# Tuning a nanobody against a DUF3024 protein

The target is a DUF3024 domain-containing protein from the Bacteroidota/Chlorobiota group.

Target sequence: MSLDLLLTLNTIEVLENYIDKIRPSEELRDQLDIGYKIENQSIIIFESRPYFHRPNERFESTIAKATFVKTQDHWKVFWQRSDSKWHVYEPHPFVRTINQFVALVEQDDYHCFWG

Starting nanobody, numbered sequentially along the chain: EVQLLESGGGEVQPGGSLRLSCAASGFTLSSFMMSWYRQAPGKQREWVSTIFSSGSTSYAESVKGRFTISRDNAKNTLYLQMSSLRAEDTAVYYCAADSIESDYYLPSGPDDGVYWGQGTLVTVKP

Modelled complex:
């Protein structure tokens, strides 16, 4: 229980720093923003854009996912292909820390995350 | 009944080689993301290598260039060829089967959606 809390707090800190570094300037965020969310044991990085015909509504386009696997004490890394499904990131399917996940996404050596 | 049975462990001198096998039953090995893990005395279990259903392979940095994962789909068997062995490679080696169809899964409960073998001990003598 307390380890899960500490992992969550560390994860938030790492993701907040990364997202703050890469999100567009404030005047551009109406057209494109970048964020993250935590769903259960998973971290999802996404882009946010307005709908063309409903510009007061926004949709999320998912970029990368890391799912924490408690029994192995590591993160499984996924990316989303054009089929809109999560696929394991085969070049580096597991990372020990959330910092390593962010590094893979930032480096994007195979153009899977940002294109 | 899903079962994984590792074999091929033993004692070896530094610089030596061993080939580990993991016989699978109860499922088609090539439909799974198959991995080797190891656990050294007093340490956490760590990922070593994975072979995907496509045949693509990936390795932990500590074993790249020394270890080769492979499979024989006709025999439903996973292999790990280890060479240039070092003292730090001493560990119990486990094979693991993880469903590729689990792109929506979250780990929960005792088996995490991952099936484990019993392990085989590799000892690299000083």
């Amino acid at each position: 229980m307390s380890l899960d809390l500490l992992l969550t707090l560390n994860t938030i800190e790492v993701l907040e720093n990364y997202i703050d570094k890469i999100r567009p300037s404030e005047e551009l965020r109406d057209q494109l923003d970048i964020g993250y969310k935590i769903e259960n044991q998973s971290i999802i990085i996404f882009e946010s854009r307005p709908y063309f015909h409903r510009p007061n509504e926004r949709f999320e386009s998912t970029i990368a996912k890391a799912t924490f696997v408690k029994t192995q004490d590591h993160w499984k890394v996924f990316w989303q292909r054009s089929d809109s499904k999560w696929h394991v990131y085969e070049p580096h399917p597991f990372v020990r820390t959330i910092n390593q996940f962010v590094a893979l996404v930032e480096q994007d050596d195979y153009h899977c995350f940002w294109g | 009944e899903v079962q994984l049975l590792e074999s091929g462990g033993g004692e070896v001198q530094p610089g030596g080689s061993l080939r580990l096998s993991c016989a699978a039953s109860g499922f088609t090995l090539s439909s799974f993301m198959m991995s080797w893990y190891r656990q050294a005395p007093g340490k956490q279990r760590e990922w070593v290598s994975t072979i995907f259903s496509s045949g693509s392979t990936s390795y932990a940095e500590s074993v790249k260039g020394r270890f080769t994962i492979s499979r024989d789909n006709a025999k439903n068997t996973l292999y790990l060829q280890m060479s240039s062995l070092r003292a730090e490679d001493t560990a119990v080696y486990y094979c693991a089967a993880d469903s590729i169809e689990s792109d929506y899964y979250l780990p929960s409960g005792p088996d995490d959606g991952v099936y484990w073998g019993q392990g085989t001990l590799v000892t690299v003598k000083p």

Every structure and binding outcome here is a computational prediction, not a measurement.

## 1. F52→W and P107→S

The binder's F52, in CDR2, rests against target V88, E90 and P93, and its P107, in CDR3, against target T67 and V69. Do these mutations undermine what the starting design does well?

Result: Yes, predicted binding falls, so the start remains the running best. No reliable pose emerges. Tryptophan may be too bulky, or serine may loosen the loop.

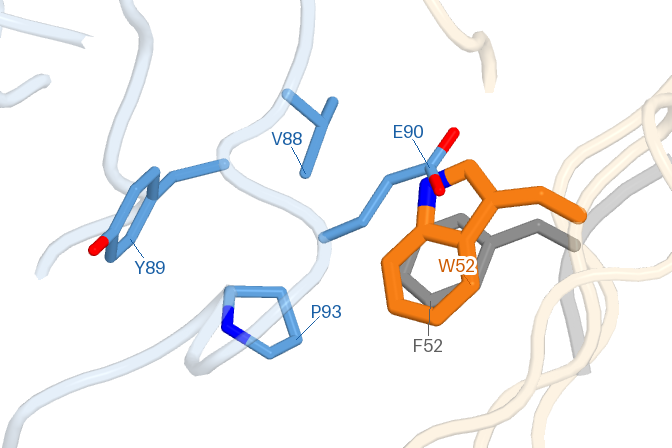
F52→W near target V88, Y89, E90 and P93, with the old side chain gray, the new one orange and target residues blue. Only one of the repeated predictions is pictured each time, with dashes for its possible hydrogen bonds; some don't hold up in repeat predictions, and the text doesn't count them.

## 2. F52→L and S99→W

Leucine replaces the ring lying on target V88, E90 and P93, while CDR3's S99 has no steady partner. How well does this mutant bind?

Result: Less well than the running best, by prediction. Its placement is uncertain, but leucine may be a poor substitute for a flat aromatic face.

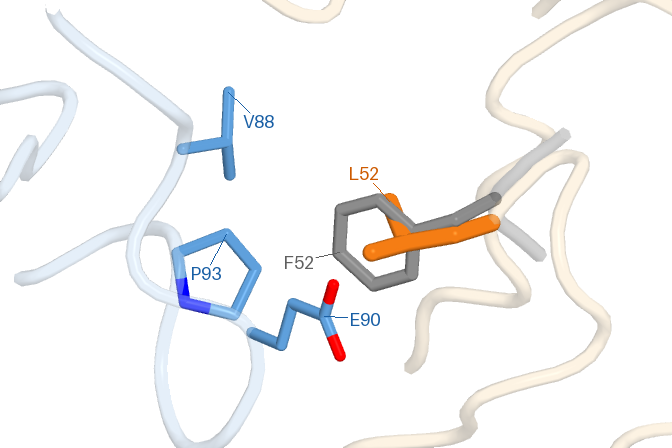
F52→L beside target V88, E90 and P93.

## 3. P107→W and D112→Q

In CDR3, P107 meets target T67 and V69, and D112 hydrogen-bonds to target T71. Would this mutant hurt the binder's grip?

Result: No, predicted binding holds steady, though neither mutation is kept. Without a dependable pose, contacts cannot explain the tolerance.

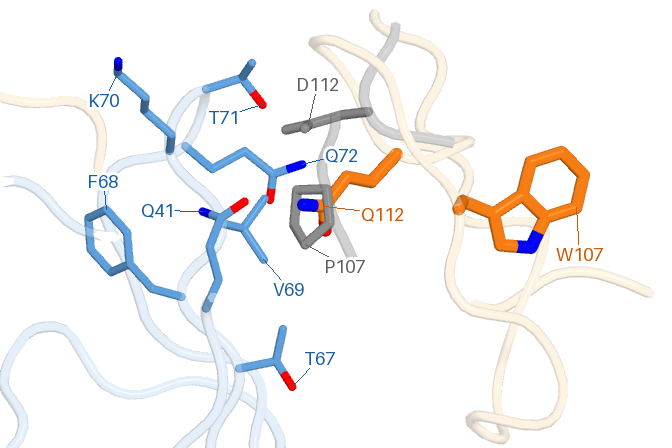
P107→W and D112→Q near target Q41, T67, V69 and T71.

## 4. S54→L and S99→R

CDR2's S54 only grazes target E90, and the binder's S99 makes no lasting contact. Does this pair weaken or strengthen binding?

Result: Neither; predicted binding is steady, and the running best stands. Neither new side chain engages the target consistently, which may be why, although the binder's P107 slips off target T67.

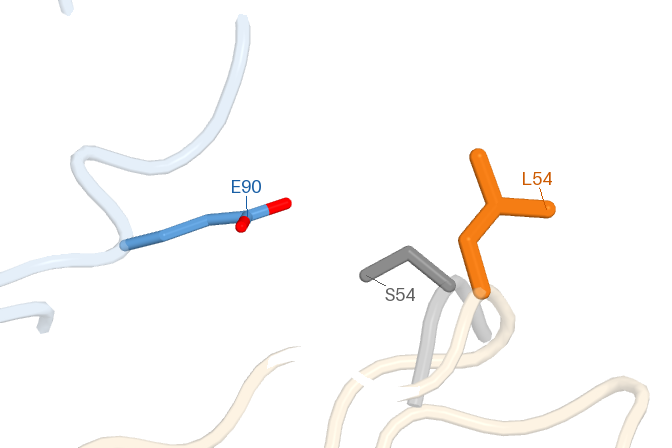
S54→L beside target E90.

## 5. L106→A and P107→G

CDR3's L106 leans on target N40 and Q41, and its neighbor P107 on target T67 and V69. Is trimming both expected to keep, gain or lose binding?

Result: It is predicted to keep it, and is not adopted. A106 skims target F78 and G107 has no steady contact, suggesting that the original side chains contribute little here.

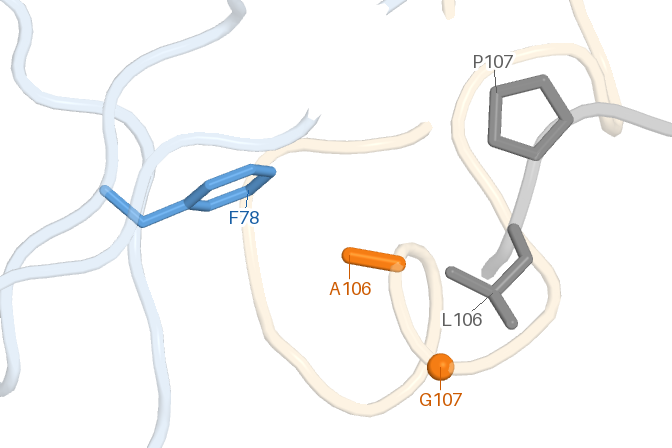
L106→A and P107→G near target F78, with the old binder laid onto the new pose.

## 6. T50→R and D103→E

CDR2's T50 brushes target F94, while CDR3's D103 lightly meets target K65, F78, K85 and W86. Should we expect a boost?

Result: No, expect a decline. The mutant cannot be placed reliably. Arginine may crowd the interface, or the longer glutamate may fit poorly.

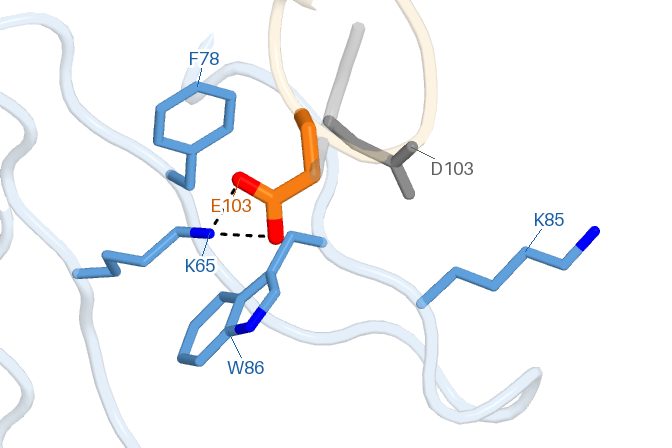
D103→E among target K65, F78, K85 and W86.

## 7. F52→K and P110→T

The binder's F52 covers target V88, E90 and P93, and CDR3's P110 just reaches target T71. Do these mutations undermine the running best?

Result: Yes, modelled binding weakens, with no clear pose. Lysine could pair with target E90, but that may not repay the loss of the ring; P110→T could also contribute.

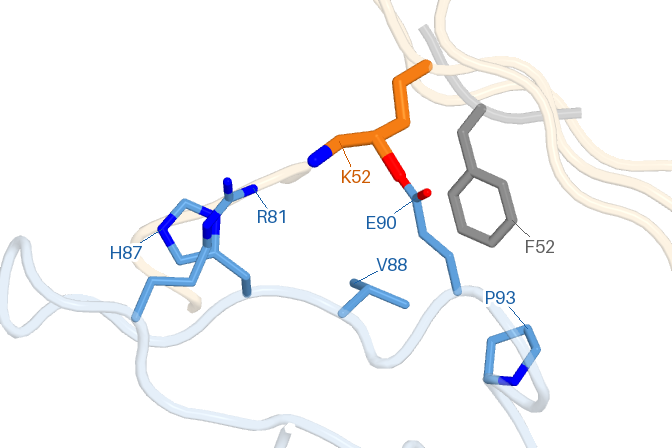
F52→K near target H87, V88, E90 and P93.

## 8. S99→E and I100→N

Neither S99 nor I100 in CDR3 holds a steady target contact. With an acid and an amide in their places, how well does this binder bind?

Result: Better than before, by prediction, so both mutations enter the running best. N100 gains a backbone hydrogen bond to target K76, while E99 has no steady partner. The pair may favor a loop shape that allows this bond, but neither can be credited alone.

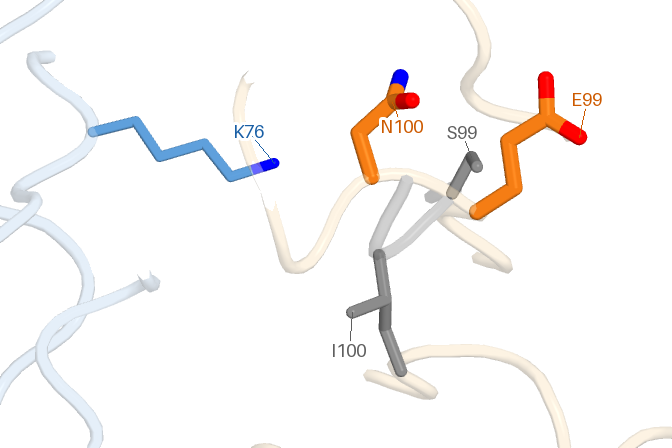
S99→E and I100→N with target K76.

## 9. S58→V and P110→S

CDR2's S58 now hydrogen-bonds to the target backbone at E90 and P91, and the binder's P110 grazes target T71. Would this mutant hurt the grip?

Result: Yes, it is predicted to weaken binding. V58 sits against target P93, and S110 brushes target V69. The binder's S56 loses its bond to target E90, and its M33 leaves target K76. Valine has no hydroxyl, so the cost plausibly comes from lost hydrogen bonds.

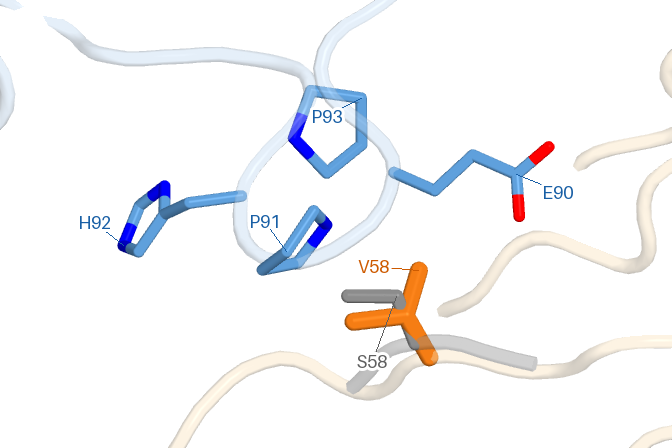
S58→V beside target E90, P91, H92 and P93.

## 10. S58→I and D103→W

The binder's S58 bonds to the target backbone. Its D103 forms a salt bridge with target K65, touches F78 and pairs backbones with W86. Do these mutations weaken or strengthen binding?

Result: They weaken predicted binding greatly, leaving no trustworthy pose. Replacing a hydroxyl and a charge with bulky hydrophobic groups probably sacrifices polar contacts.

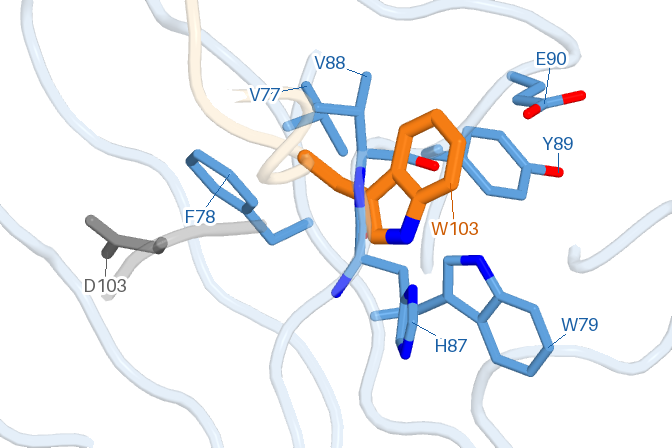
D103→W near target F78, W79, H87 and V88, with the mutant laid onto the earlier design's pose.

## 11. L106→N and G109→T

In the running best, L106 only skims target N40, and G109 target M1. Should this mutant keep, gain or lose binding?

Result: It is expected to keep it, and the running best is unchanged. Neither new residue holds a contact, so there was probably little to lose.

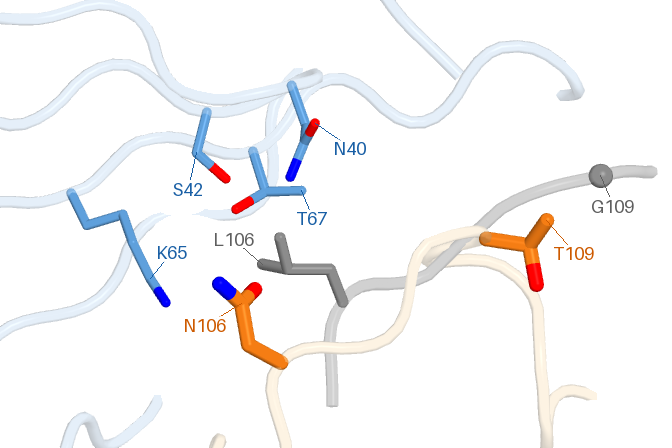
L106→N and G109→T with target N40, S42, K65 and T67.

## 12. F52→W and N100→Y

The binder's F52 lies against target V88, E90 and P93, and its N100 has the backbone bond to target K76. Should we expect larger aromatics to boost binding?

Result: No, expect a steep decline. The pose is unresolved. Both mutants carrying W52 fare worse, hinting at crowding, though neither isolates it.

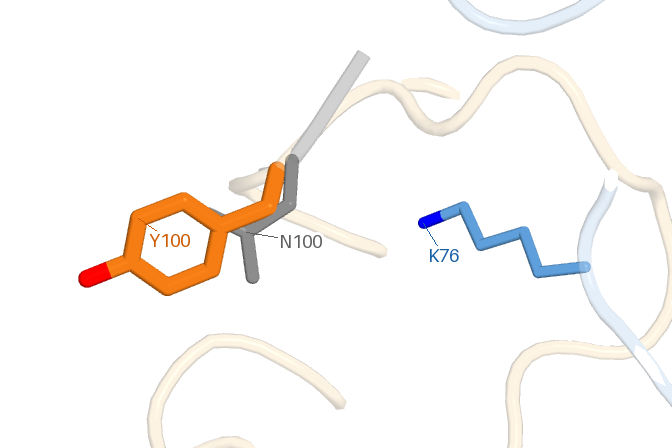
N100→Y near target K76, with the mutant laid onto the earlier design's pose.

## 13. M33→I and F52→R

CDR1's M33 contacts target K76, V88 and F94, sharing V88 with the binder's F52. Does changing both undermine the running best?

Result: Yes, severely, in the prediction. No convincing pose is found. A branched side chain and a charged one may together disrupt the nonpolar packing around target V88.

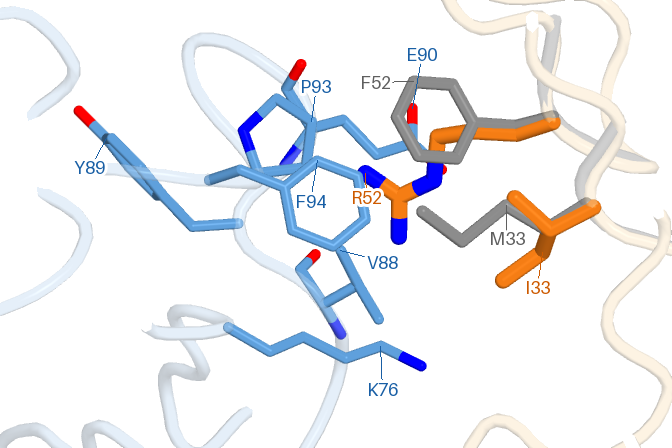
M33→I and F52→R among target K76, V88, E90, P93 and F94.

## 14. F52→Y and N100→H

Tyrosine adds a hydroxyl to the ring facing target V88, E90 and P93, and histidine replaces the asparagine bonded to target K76. How well does this mutant bind?

Result: Less well than before, as computed. With the pose in doubt, we cannot tell whether the hydroxyl fits badly or histidine disturbs CDR3.

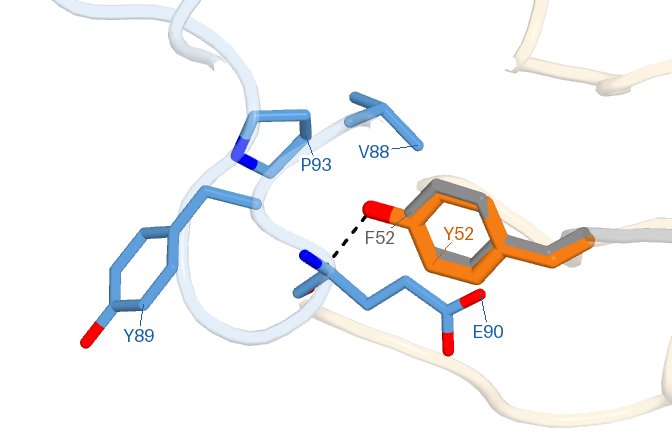
F52→Y beside target V88, Y89, E90 and P93.

## 15. F52→E and N100→I

An acid replaces the ring touching target V88, E90 and P93, while N100, bonded to target K76, reverts to isoleucine. Would this hurt the grip?

Result: Yes, predicted binding drops sharply. No pose is reliable, but glutamate may repel target E90, and the reversion may undo the backbone bond.

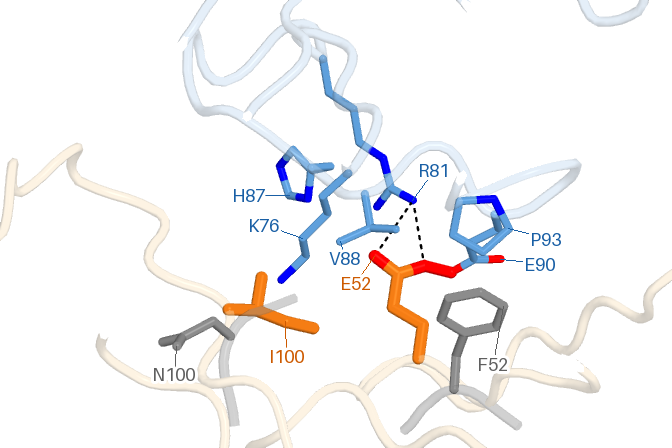
F52→E and N100→I with target K76, V88, E90 and P93.

## 16. Y104→M and G109→N

In CDR3, Y104 has no steady partner and G109 only brushes target M1. Does this pair weaken or strengthen binding?

Result: It strengthens predicted binding greatly, and both mutations join the running best. M104 settles against target S84, while N109 still grazes M1. The binder's S58, S102 and L106 gain contact with target P93, H87 and F78, respectively, although its Q44 and R45 lose hydrogen bonds to target D73 and R96. The pair may seat CDR3 more closely along the target strand.

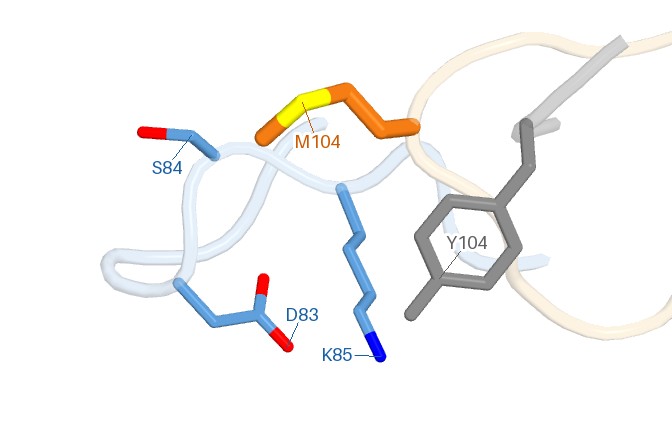
Y104→M near target D83, S84 and K85, with the old binder laid onto the new pose.

## 17. D98→T and L106→I

CDR3's D98 forms a salt bridge with target K76, and its L106 now nestles against target F78 and W86. Is this mutant expected to keep, gain or lose binding?

Result: It is predicted to lose a great deal, and no firm pose emerges. Threonine cannot make the salt bridge, and isoleucine's branching may suit the aromatic patch poorly.

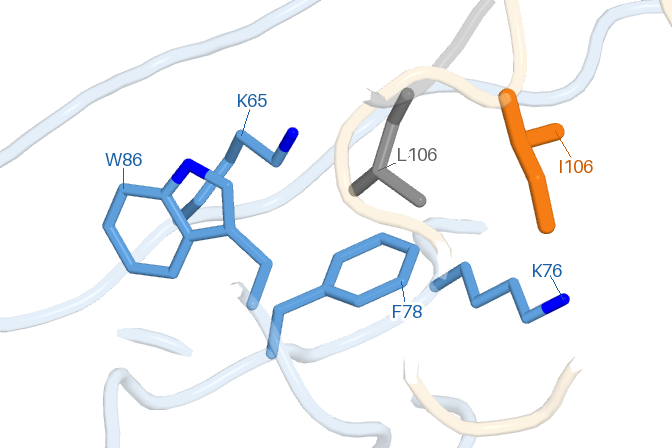
L106→I among target K65, K76, F78 and W86.

## 18. F52→V and E101→M

The binder's F52 spans target V88, E90 and P93. CDR3's E101 pairs backbones with target V88 but sits near the like-charged E90. Should we expect a boost?

Result: No, a decline is predicted. M101 keeps the backbone bond, but V52 reaches only target E90. The binder's M33 and T50 gain contact with target P93 as its S58 loses it, and its W47 meets target H92. Losing the ring may outweigh any relief of charge repulsion.

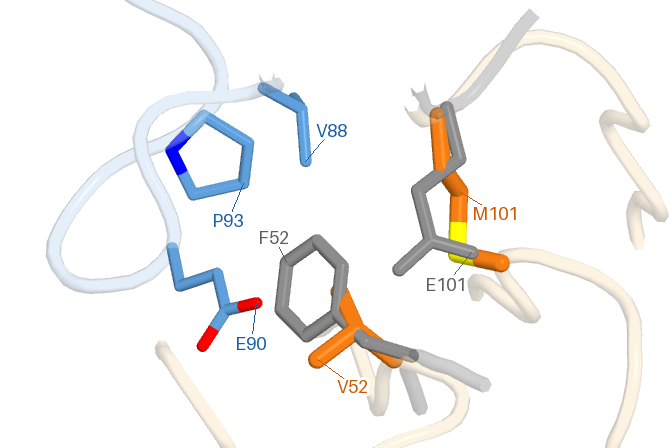
F52→V and E101→M beside target V88, E90 and P93.

## What this target wants

The best design overall is mutant 16, carrying S99→E, I100→N, Y104→M and G109→N. It is predicted to bind far better than the start, with a confidently modelled interface.

Final sequence: EVQLLESGGGEVQPGGSLRLSCAASGFTLSSFMMSWYRQAPGKQREWVSTIFSSGSTSYAESVKGRFTISRDNAKNTLYLQMSSLRAEDTAVYYCAADENESDMYLPSNPDDGVYWGQGTLVTVKP

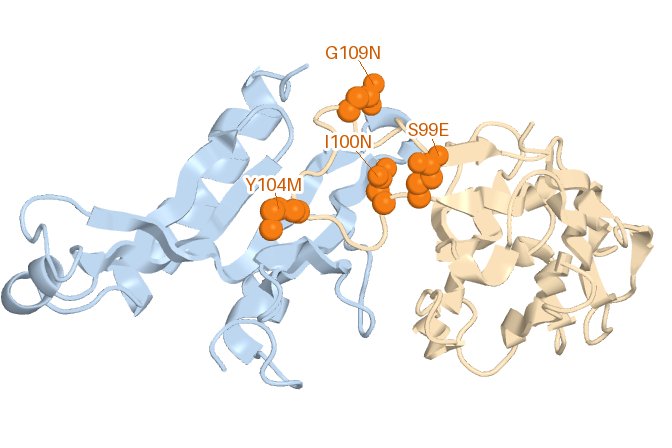
The final complex, with the target pale blue, the binder pale orange and side chains that differ from the start as orange spheres.

The predictions favor a hydrophobic patch, the binder's M33, W47 and F52, over target V88, P93 and F94. Beside it they favor small hydroxyl side chains, with S56 and S58 bonding to target E90 and the P91 backbone. The framework contributes too: Y37 and W116 meet target Q72, and E46 forms a salt bridge with target R96.

In CDR3, they favor an acid at 98 and a backbone bond from N100, both to target K76, and backbone pairing of binder 101 and 103 with target V88 and W86. Nonpolar M104 and L106 complete the fit against target S84, F78 and W86. Both gains arise at CDR3 positions that previously had little or no contact.

The predictions argue against replacing F52, putting branched hydrophobic residues at 58, or removing the acids at 98 and 103. Because every mutant changes two positions, each of these preferences remains an inference.